# Side-chain changes in a minibinder against a TfoX N-terminal domain-containing protein

The target was a TfoX N-terminal domain-containing protein from Maritalea myrionectae. Its binding site combined strands bearing methionine, leucine and tyrosine side chains with loops that carried several positive charges.

Target sequence: MGKSTRVEIPDQQLAAFDHLVERFADIERKGKTSPYTSVNGHMFSLLGKDGVLGIRLSKADQATFRAQYESGDFIQHGAVMRDYVKVPDDLLLDITAMVPWFEKSHQHAQSLKPK

Starting minibinder, 66 residues: QNYEAIGEFFLRIAREAKTAKEAKAALSEFRKILREAGAKGDGATEIMEMIFAIEELEEKEEKAQQ

Co-folded model of the target and the binder:
């Protein structure tokens, strides 16, 4: 009997995100359907159901990131996620290049007032 | 209108909720406010954080039934 099924996150993107988060002893991956990370009540990364990673960055790092990767907005549920950049798939799969950006995202979230 | 601040208000309600049903009601009310104001595209971060608060409550409720 046919039911509407959710789009599953592609295995490659999910494994890459898990591998990325595992590089950081103080970060726990959360979420069942859309994996995410947070610190002090601030979400700072989200692997959307479409397999696209978004990370939250400072305004300065957003500008640098977008210039380097020609990245667009990170869109979830039809709306632009404030302060997030869309991580290109080839960057997500390149852990050496991705780790410094994930670290900047984490540090930015740590600098925000806890909520 | 500062929909980020309004969203943070409902996010606090969702995070302090005792049940997933209560947290879902908070999200629904925030979405209704945005819809009635024609403010599509505002509050997306807070919506996602509320969704995750709901998922955490649902997980706790599922484990309590095991």
């Amino acid at each position: 009997m046919g039911k509407s099924t959710r789009v599953e996150i592609p295995d490659q993107q999910l494994a890459a995100f898990d591998h990325l988060v595992e590089r950081f002893a103080d970060i726990e991956r959360k979420g069942k359907t859309s994996p995410y990370t947070s610190v002090n009540g601030h979400m700072f990364s989200l692997l959307g159901k479409d397999g696209v990673l978004g990370i939250r960055l400072s305004k300065a790092d957003q500008a640098t990131f977008r210039a380097q990767y020609e990245s667009g907005d990170f869109i979830q549920h039809g709306a632009v996620m404030r302060d997030y950049v869309k991580v290109p798939d080839d960057l997500l799969l390149d852990i050496t290049a991705m780790v410094p950006w994930f670290e900047k995202s984490h540090q930015h979230a740590q600098s925000l007032k806890p909520k | 209108q500062n929909y980020e601040a309004i969203g943070e208000f409902f996010l606090r309600i969702a995070r302090e909720a005792k049940t997933a049903k209560e947290a879902k009601a908070a999200l629904s009310e925030f979405r209704k406010i945005l819809r009635e104001a024609g403010a599509k595209g505002d509050g997306a971060t807070e919506i996602m954080e509320m969704i995750f608060a709901i998922e955490e409550l649902e997980e706790k409720e599922e484990k309590a039934q095991q």

The binder engaged the site mainly through helix 3, with support from helix 1. The structures and binding effects described here came from computational prediction, and none was measured. Each variant was made from, and compared with, the best design at that point, called the reference.

## 1. L11→D + R15→W

Both changes lay in helix 1, where L11 grazed target K115 and R15 packed against target G41 and hydrogen-bonded to its backbone. The variant ranked far lower, with no reliable binding pose. Losing the arginine's hydrogen bond or putting a charge in place of leucine could each have been responsible.

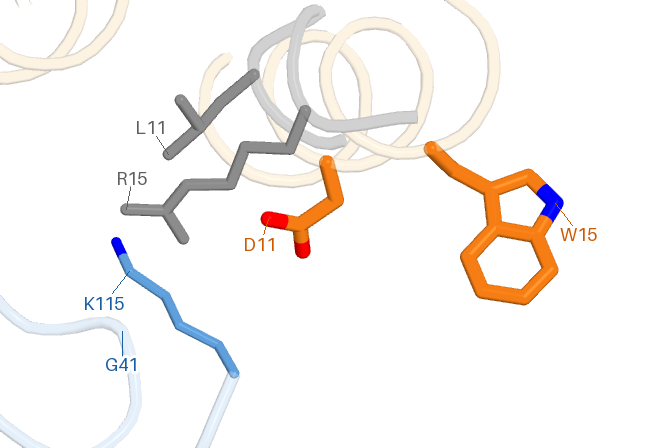
R15→W and L11→D are overlaid on the earlier pose near target G41 and K115, with old side chains gray, new ones orange and target residues blue. Here and below, any dashes link polar atoms that lie close in one sampled model; the discussion ignores those that don't recur across predictions.

## 2. E4→Q + F52→I + E59→G

In helix 1, E4 formed a salt bridge with target R82. In helix 3, F52 rested on target S34, Y36, M43 and L46, and E59 lay against target K32. The modelled interaction became much weaker, and the binder could not be placed with confidence. Removing acids beside basic target residues may have hurt, although the change at 52 could not be judged separately.

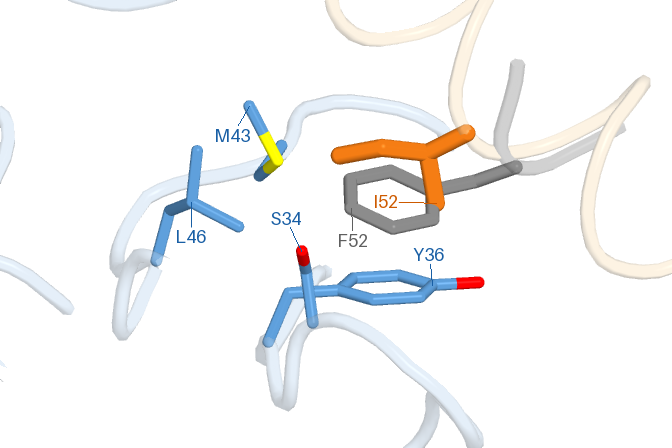
F52→I is shown with target S34, Y36, M43 and L46.

## 3. R15→P

This change replaced only the helix 1 arginine that bonded to the backbone of target G41. The design fell far below the reference and had no dependable pose. Proline cannot donate that hydrogen bond and also disrupts helices, so the cause may have been the contact, the fold or both.

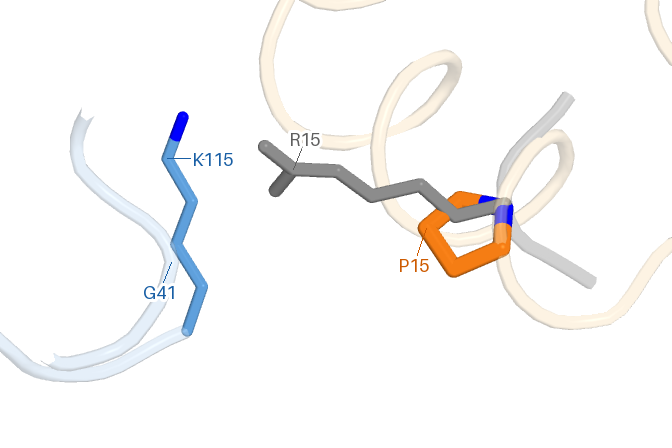
R15→P appears beside target G41 and K115.

## 4. E55→L + E59→K

On helix 3, E55 hydrogen-bonded to target T33 and E59 leaned on target K32. Replacing both left the modelled interaction far weaker, without a credible pose. Leucine has no polar side-chain group to offer target T33, and lysine might have repelled target K32.

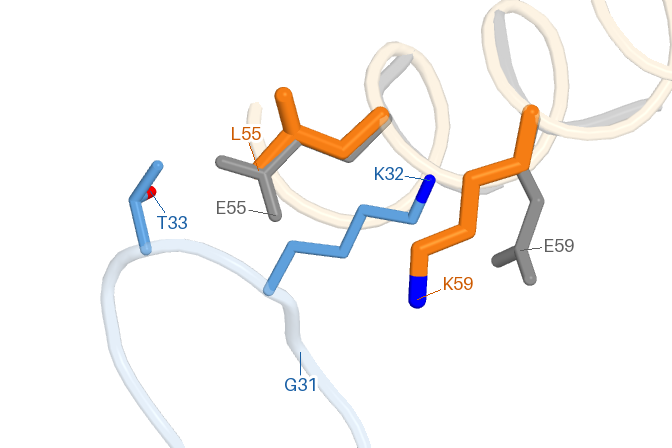
E55→L and E59→K are laid onto the earlier pose with target G31, K32 and T33.

## 5. F52→Y + E55→R

Binder F52 covered the patch around target Y36 and M43, while E55, a turn further along, bonded to target T33. The variant ranked much lower, and its placement was uncertain. The added hydroxyl may have crowded the patch, or arginine may have been unwelcome near target K32.

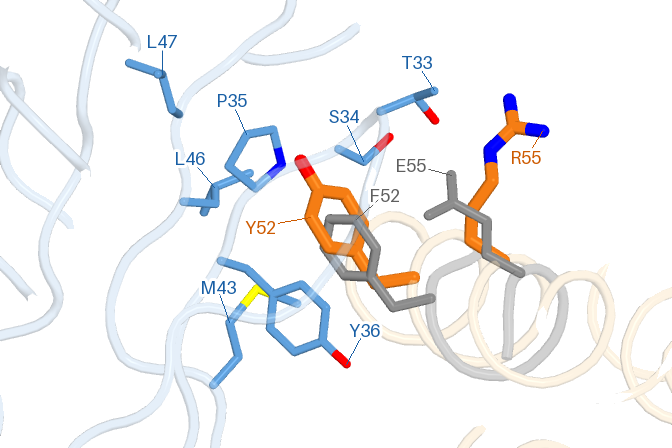
F52→Y and E55→R are shown among target residues including T33, S34, Y36, M43 and L46.

## 6. T45→L + M48→Q

Early in helix 3, T45 only brushed target M43, M81, R82 and Y84, whereas M48 packed against target L46, Q76, H77 and M81. The modelled interaction became stronger, and this variant became the reference.

Binder L45 now sat against target M81, R82 and Y84. Binder Q48 contacted target M43, L46 and H77 and hydrogen-bonded to the histidine, against which binder I47 now packed in place of I51. Leucine probably filled a largely nonpolar patch better while glutamine added a polar link, but their contributions were not separated here.

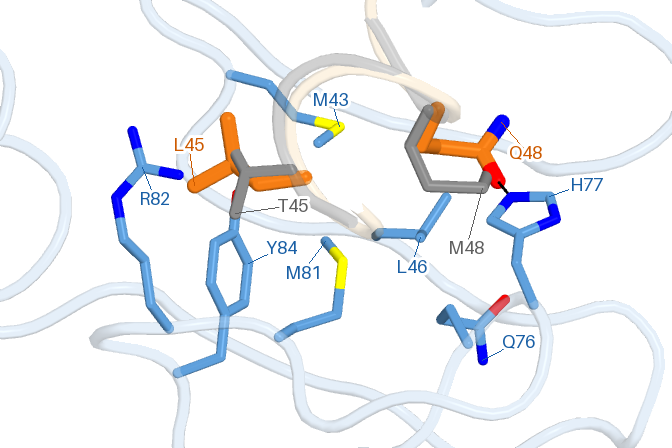
M48→Q and T45→L are shown with target M43, L46, Q76, H77, M81, R82 and Y84.

## 7. E49→D + I51→G + E56→H

Binder E49 lay against target M43, bonded to its backbone and formed a salt bridge with target K115. Further along helix 3, I51 grazed target H77 and E56 hydrogen-bonded to target Y36. The combination ranked far lower and yielded no trustworthy pose. Aspartate may have been too short for its partners, glycine may have loosened the helix, and histidine may have missed the tyrosine.

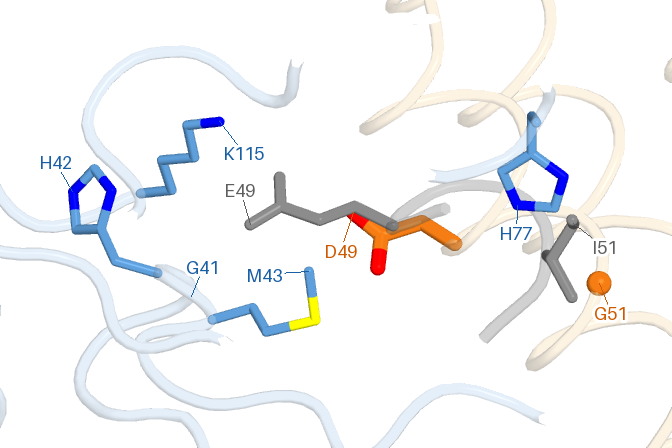
E49→D and I51→G appear with target G41, H42, M43, H77 and K115.

## 8. E46→Q + E49→Y

These helix 3 glutamates formed salt bridges, E46 with target R82 and E49 with target K115. The modelled interaction weakened greatly. Binder Y49 bonded to the backbones of target G41 and M43, and E55 regained its bond to target T33, but both bridges disappeared and Q46 had no steady partner. Helix 1 also lost its contacts with target G41 and its packing against target R82. The new hydrogen bonds apparently could not offset these losses.

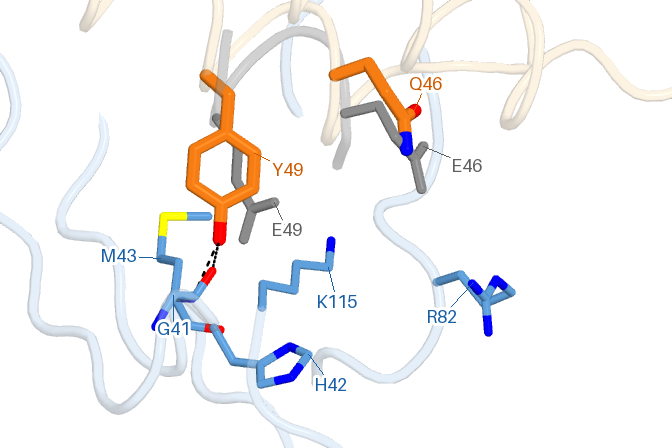
E49→Y and E46→Q are shown with target G41, H42, M43, R82 and K115.

## 9. L45→Q

Binder L45, which lay against target M81, R82 and Y84, was exchanged for a polar residue of similar size. The variant ranked lower. Of those partners, Q45 kept only M81, although binder E55 recovered its bond to target T33. This isolated change suggested that the patch preferred a hydrophobic side chain.

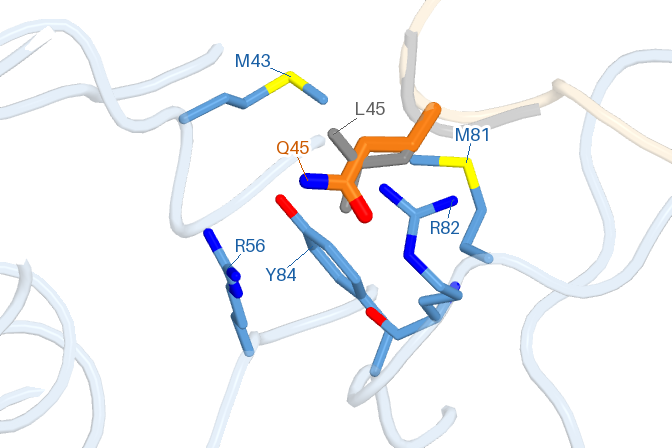
L45→Q is shown with target M43, R56, M81, R82 and Y84.

## 10. I51→K + E55→A

In the reference, helix 3 residues I51 and E55 made only marginal contact with target H77 and T33, respectively. The modelled interaction became far weaker, and no convincing pose emerged. Such light contacts did not explain the drop, though a more positive binder may have suited the basic site poorly.

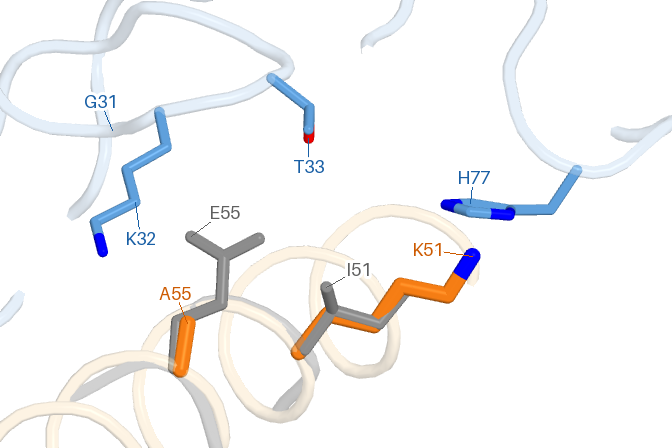
E55→A and I51→K are superimposed on the earlier pose near target G31, K32, T33 and H77.

## 11. E4→I + L45→F + E49→D

Binder E4 and E49 paired with target R82 and K115, respectively, and L45 occupied the patch at target M81 and Y84. This design ranked far below the reference, with its pose unresolved. A lost charge, a bulkier ring and a shortened acid were all plausible causes.

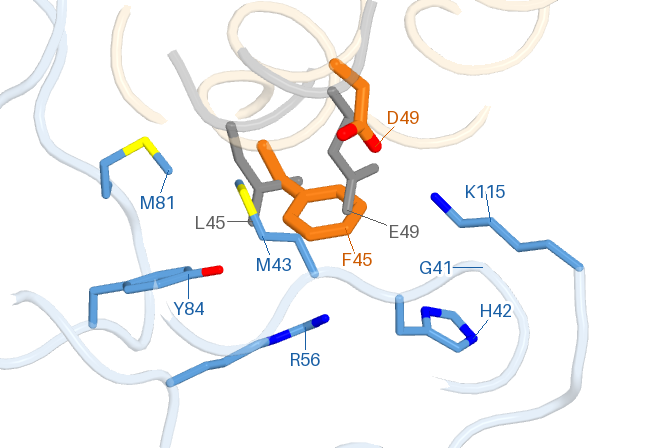
L45→F and E49→D appear among target residues including M43, M81, Y84 and K115.

## 12. F52→N

The ring of F52, midway along helix 3, contacted target S34, Y36, M43 and L46. With asparagine there, the design ranked higher and became the reference.

Binder N52 packed only against target Y36, and Q48 lost its packing against target H77 while keeping the hydrogen bond. However, binder E55 now bonded to the backbone of target K32 and both bonded to and rested on target T33. The smaller residue may have let the helix settle closer to this loop, outweighing the lost aromatic packing.

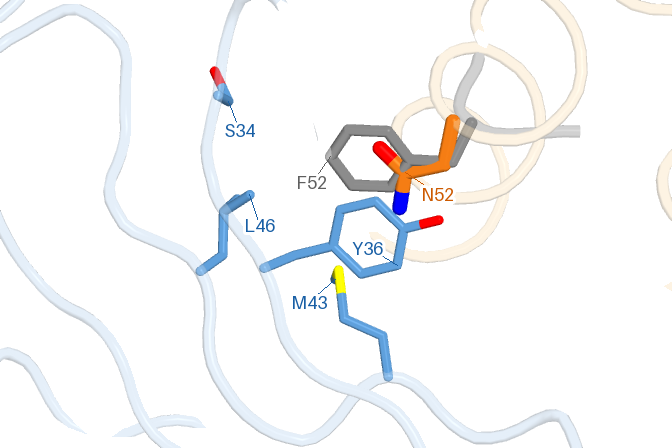
F52→N is shown with target S34, Y36, M43 and L46.

## 13. D42→E + I51→E + E62→R

Binder D42, in a loop, lightly touched target A79. In helix 3, I51 grazed target H77 and E62 formed a salt bridge with target K32. The modelled interaction grew stronger, and all three changes were carried forward.

Binder E42 and E51 remained peripheral, while R62 placed a like charge near target K32. That lysine now paired with binder E59, and binder Q48 gained packing against target M81, although E55 lost its packing against target T33. The relocated salt bridge may have helped, but no single change could be credited.

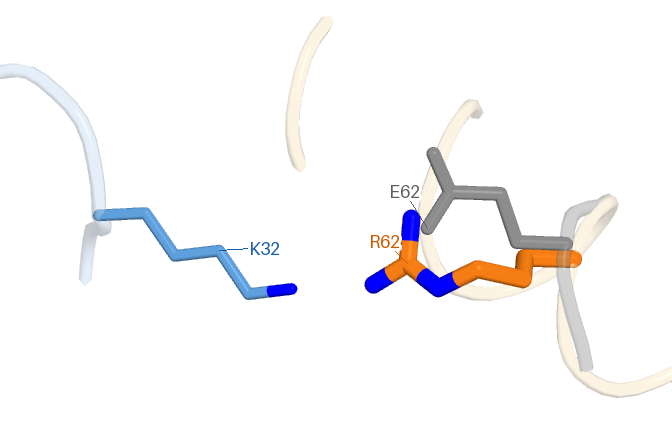
E62→R is shown beside target K32.

## 14. L45→F + I47→T

Near the start of helix 3, L45 contacted target M81, R82 and Y84, and I47 rested on target H77. The variant ranked much lower. Binder T47 retained the histidine contact, while F45 lay against target M43, M81 and Y84. The bridge from binder E46 to target R82 was lost, as was packing by Q48 against target M81 and by E49 against target M43. The larger ring may have displaced its neighbours, though threonine could also have destabilized the helix.

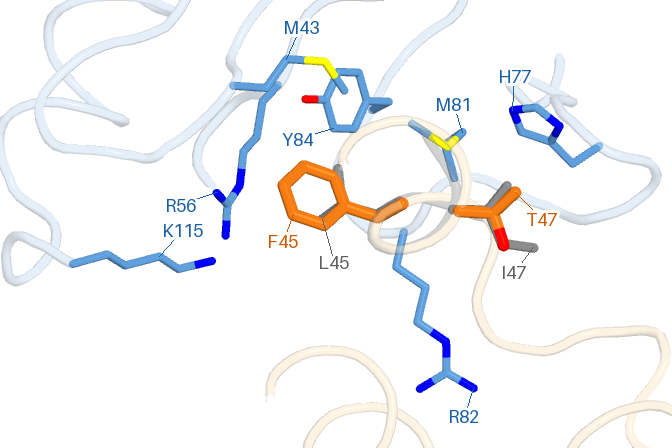
L45→F and I47→T appear among target residues including M43, H77, M81, R82 and Y84.

## 15. E46→Y

Binder E46, the helix 3 salt-bridge partner of target R82, was changed alone. The modelled interaction weakened. Binder Y46 found no stable contact, L45 no longer packed against target R82, and Q48 came away from target M81. Lost charge pairing and disturbed packing nearby probably acted together.

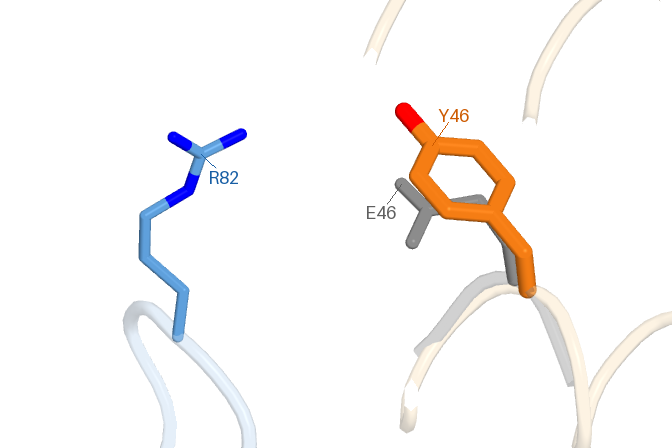
E46→Y is shown beside target R82.

## 16. R31→I

Binder R31 lay in helix 2 and made only glancing contact with target H77. Its replacement ranked far lower. Binder I31 had no steady target partner, E4 lost its packing against target R82, and R15 lost its contacts with target G41. The local contact did not account for this, which suggested an indirect effect on the binder's fold or orientation.

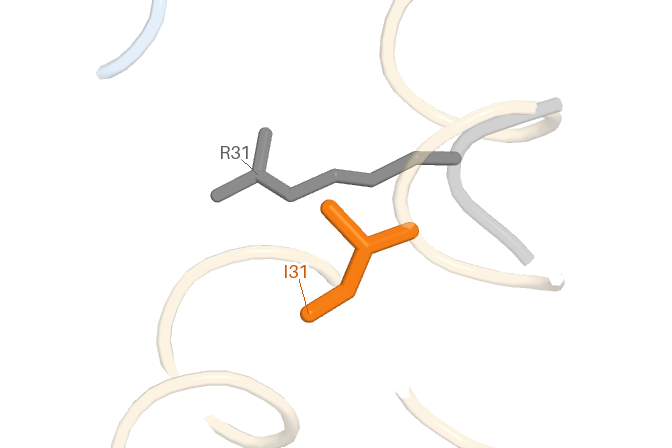
R31→I is shown with the old binder laid onto the new pose and no target residue near enough to draw.

## 17. Q48→F + N52→Q

In helix 3, Q48 hydrogen-bonded to target H77 and lay against target M43, L46 and M81, while N52 touched target Y36. The modelled interaction was much weaker, with no reliable placement. Both replacements were larger and may have crowded the interface, and phenylalanine could not preserve the bond to histidine.

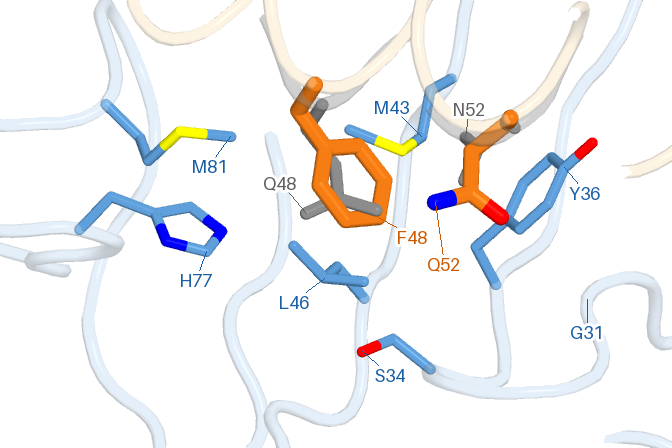
Q48→F and N52→Q appear among target residues including Y36, M43, L46, H77 and M81.

## 18. E46→N + I47→L

Binder E46 paired with target R82, and its neighbour I47 contacted target H77. The ranking was essentially unchanged, so the reference was retained. Binder L47 kept the histidine contact, but N46 only grazed target K115. Binder L45 lost its packing against target R82, and E49 its packing and bond with target M43. New packing by binder E8, E51 and E55 against target K115, H77 and T33, respectively, may have compensated. The salt bridge at 46 thus appeared dispensable in this setting.

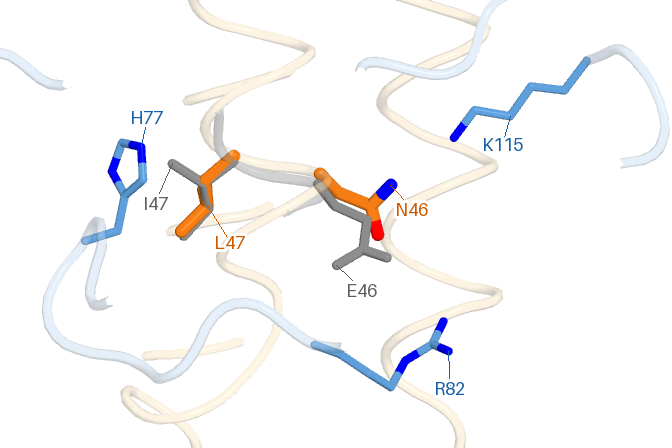
I47→L and E46→N are shown with target H77, R82 and K115.

## The final design and the target's preferences

The best design was variant 13, which carried D42→E + T45→L + M48→Q + I51→E + F52→N + E62→R. It ranked far higher than the start, and its interface was predicted with confidence.

Final sequence: QNYEAIGEFFLRIAREAKTAKEAKAALSEFRKILREAGAKGEGALEIQEMENAIEELEEKERKAQQ

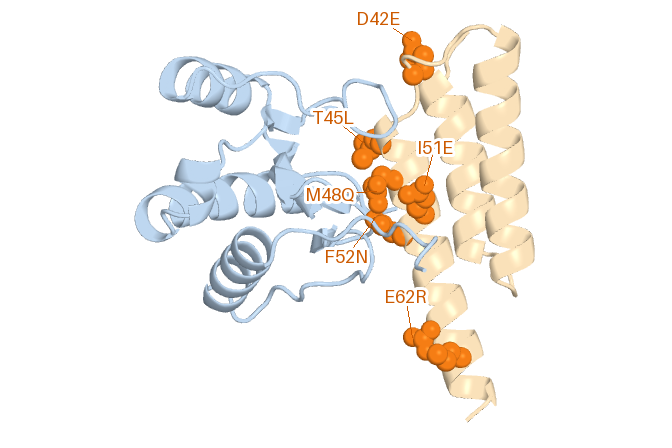
The final complex is shown with the target pale blue, the binder pale orange and side chains that differ from the start as orange spheres.

The predictions favored moderately sized side chains at the centre of helix 3: hydrophobic leucine at 45 against target M81, R82 and Y84, glutamine at 48 bonded to target H77, and small, polar asparagine at 52 beside target Y36. Single changes supported the choices at 45 and 52, whereas Q48 was never isolated. Binder A44 and I47 added nonpolar packing against the target loop spanning H77 to M81.

Around this centre, the favored design met the target's basic residues with glutamates: binder E4 and E46 at target R82, E8 and E49 at target K115, and E59 at target K32. Binder E55 and E56 hydrogen-bonded to target T33 and Y36, respectively. Arginine was preferred over the replacements tried at 15, where it reached the backbone of target G41, and at 31, despite little direct contact.

The predictions disfavored proline at 15, isoleucine at 31, glutamine at 45 and tyrosine at 46. On the less direct evidence of combined changes, they also argued against aromatic rings at 45 or 48 and against replacing the glutamates at 49, 55 and 59.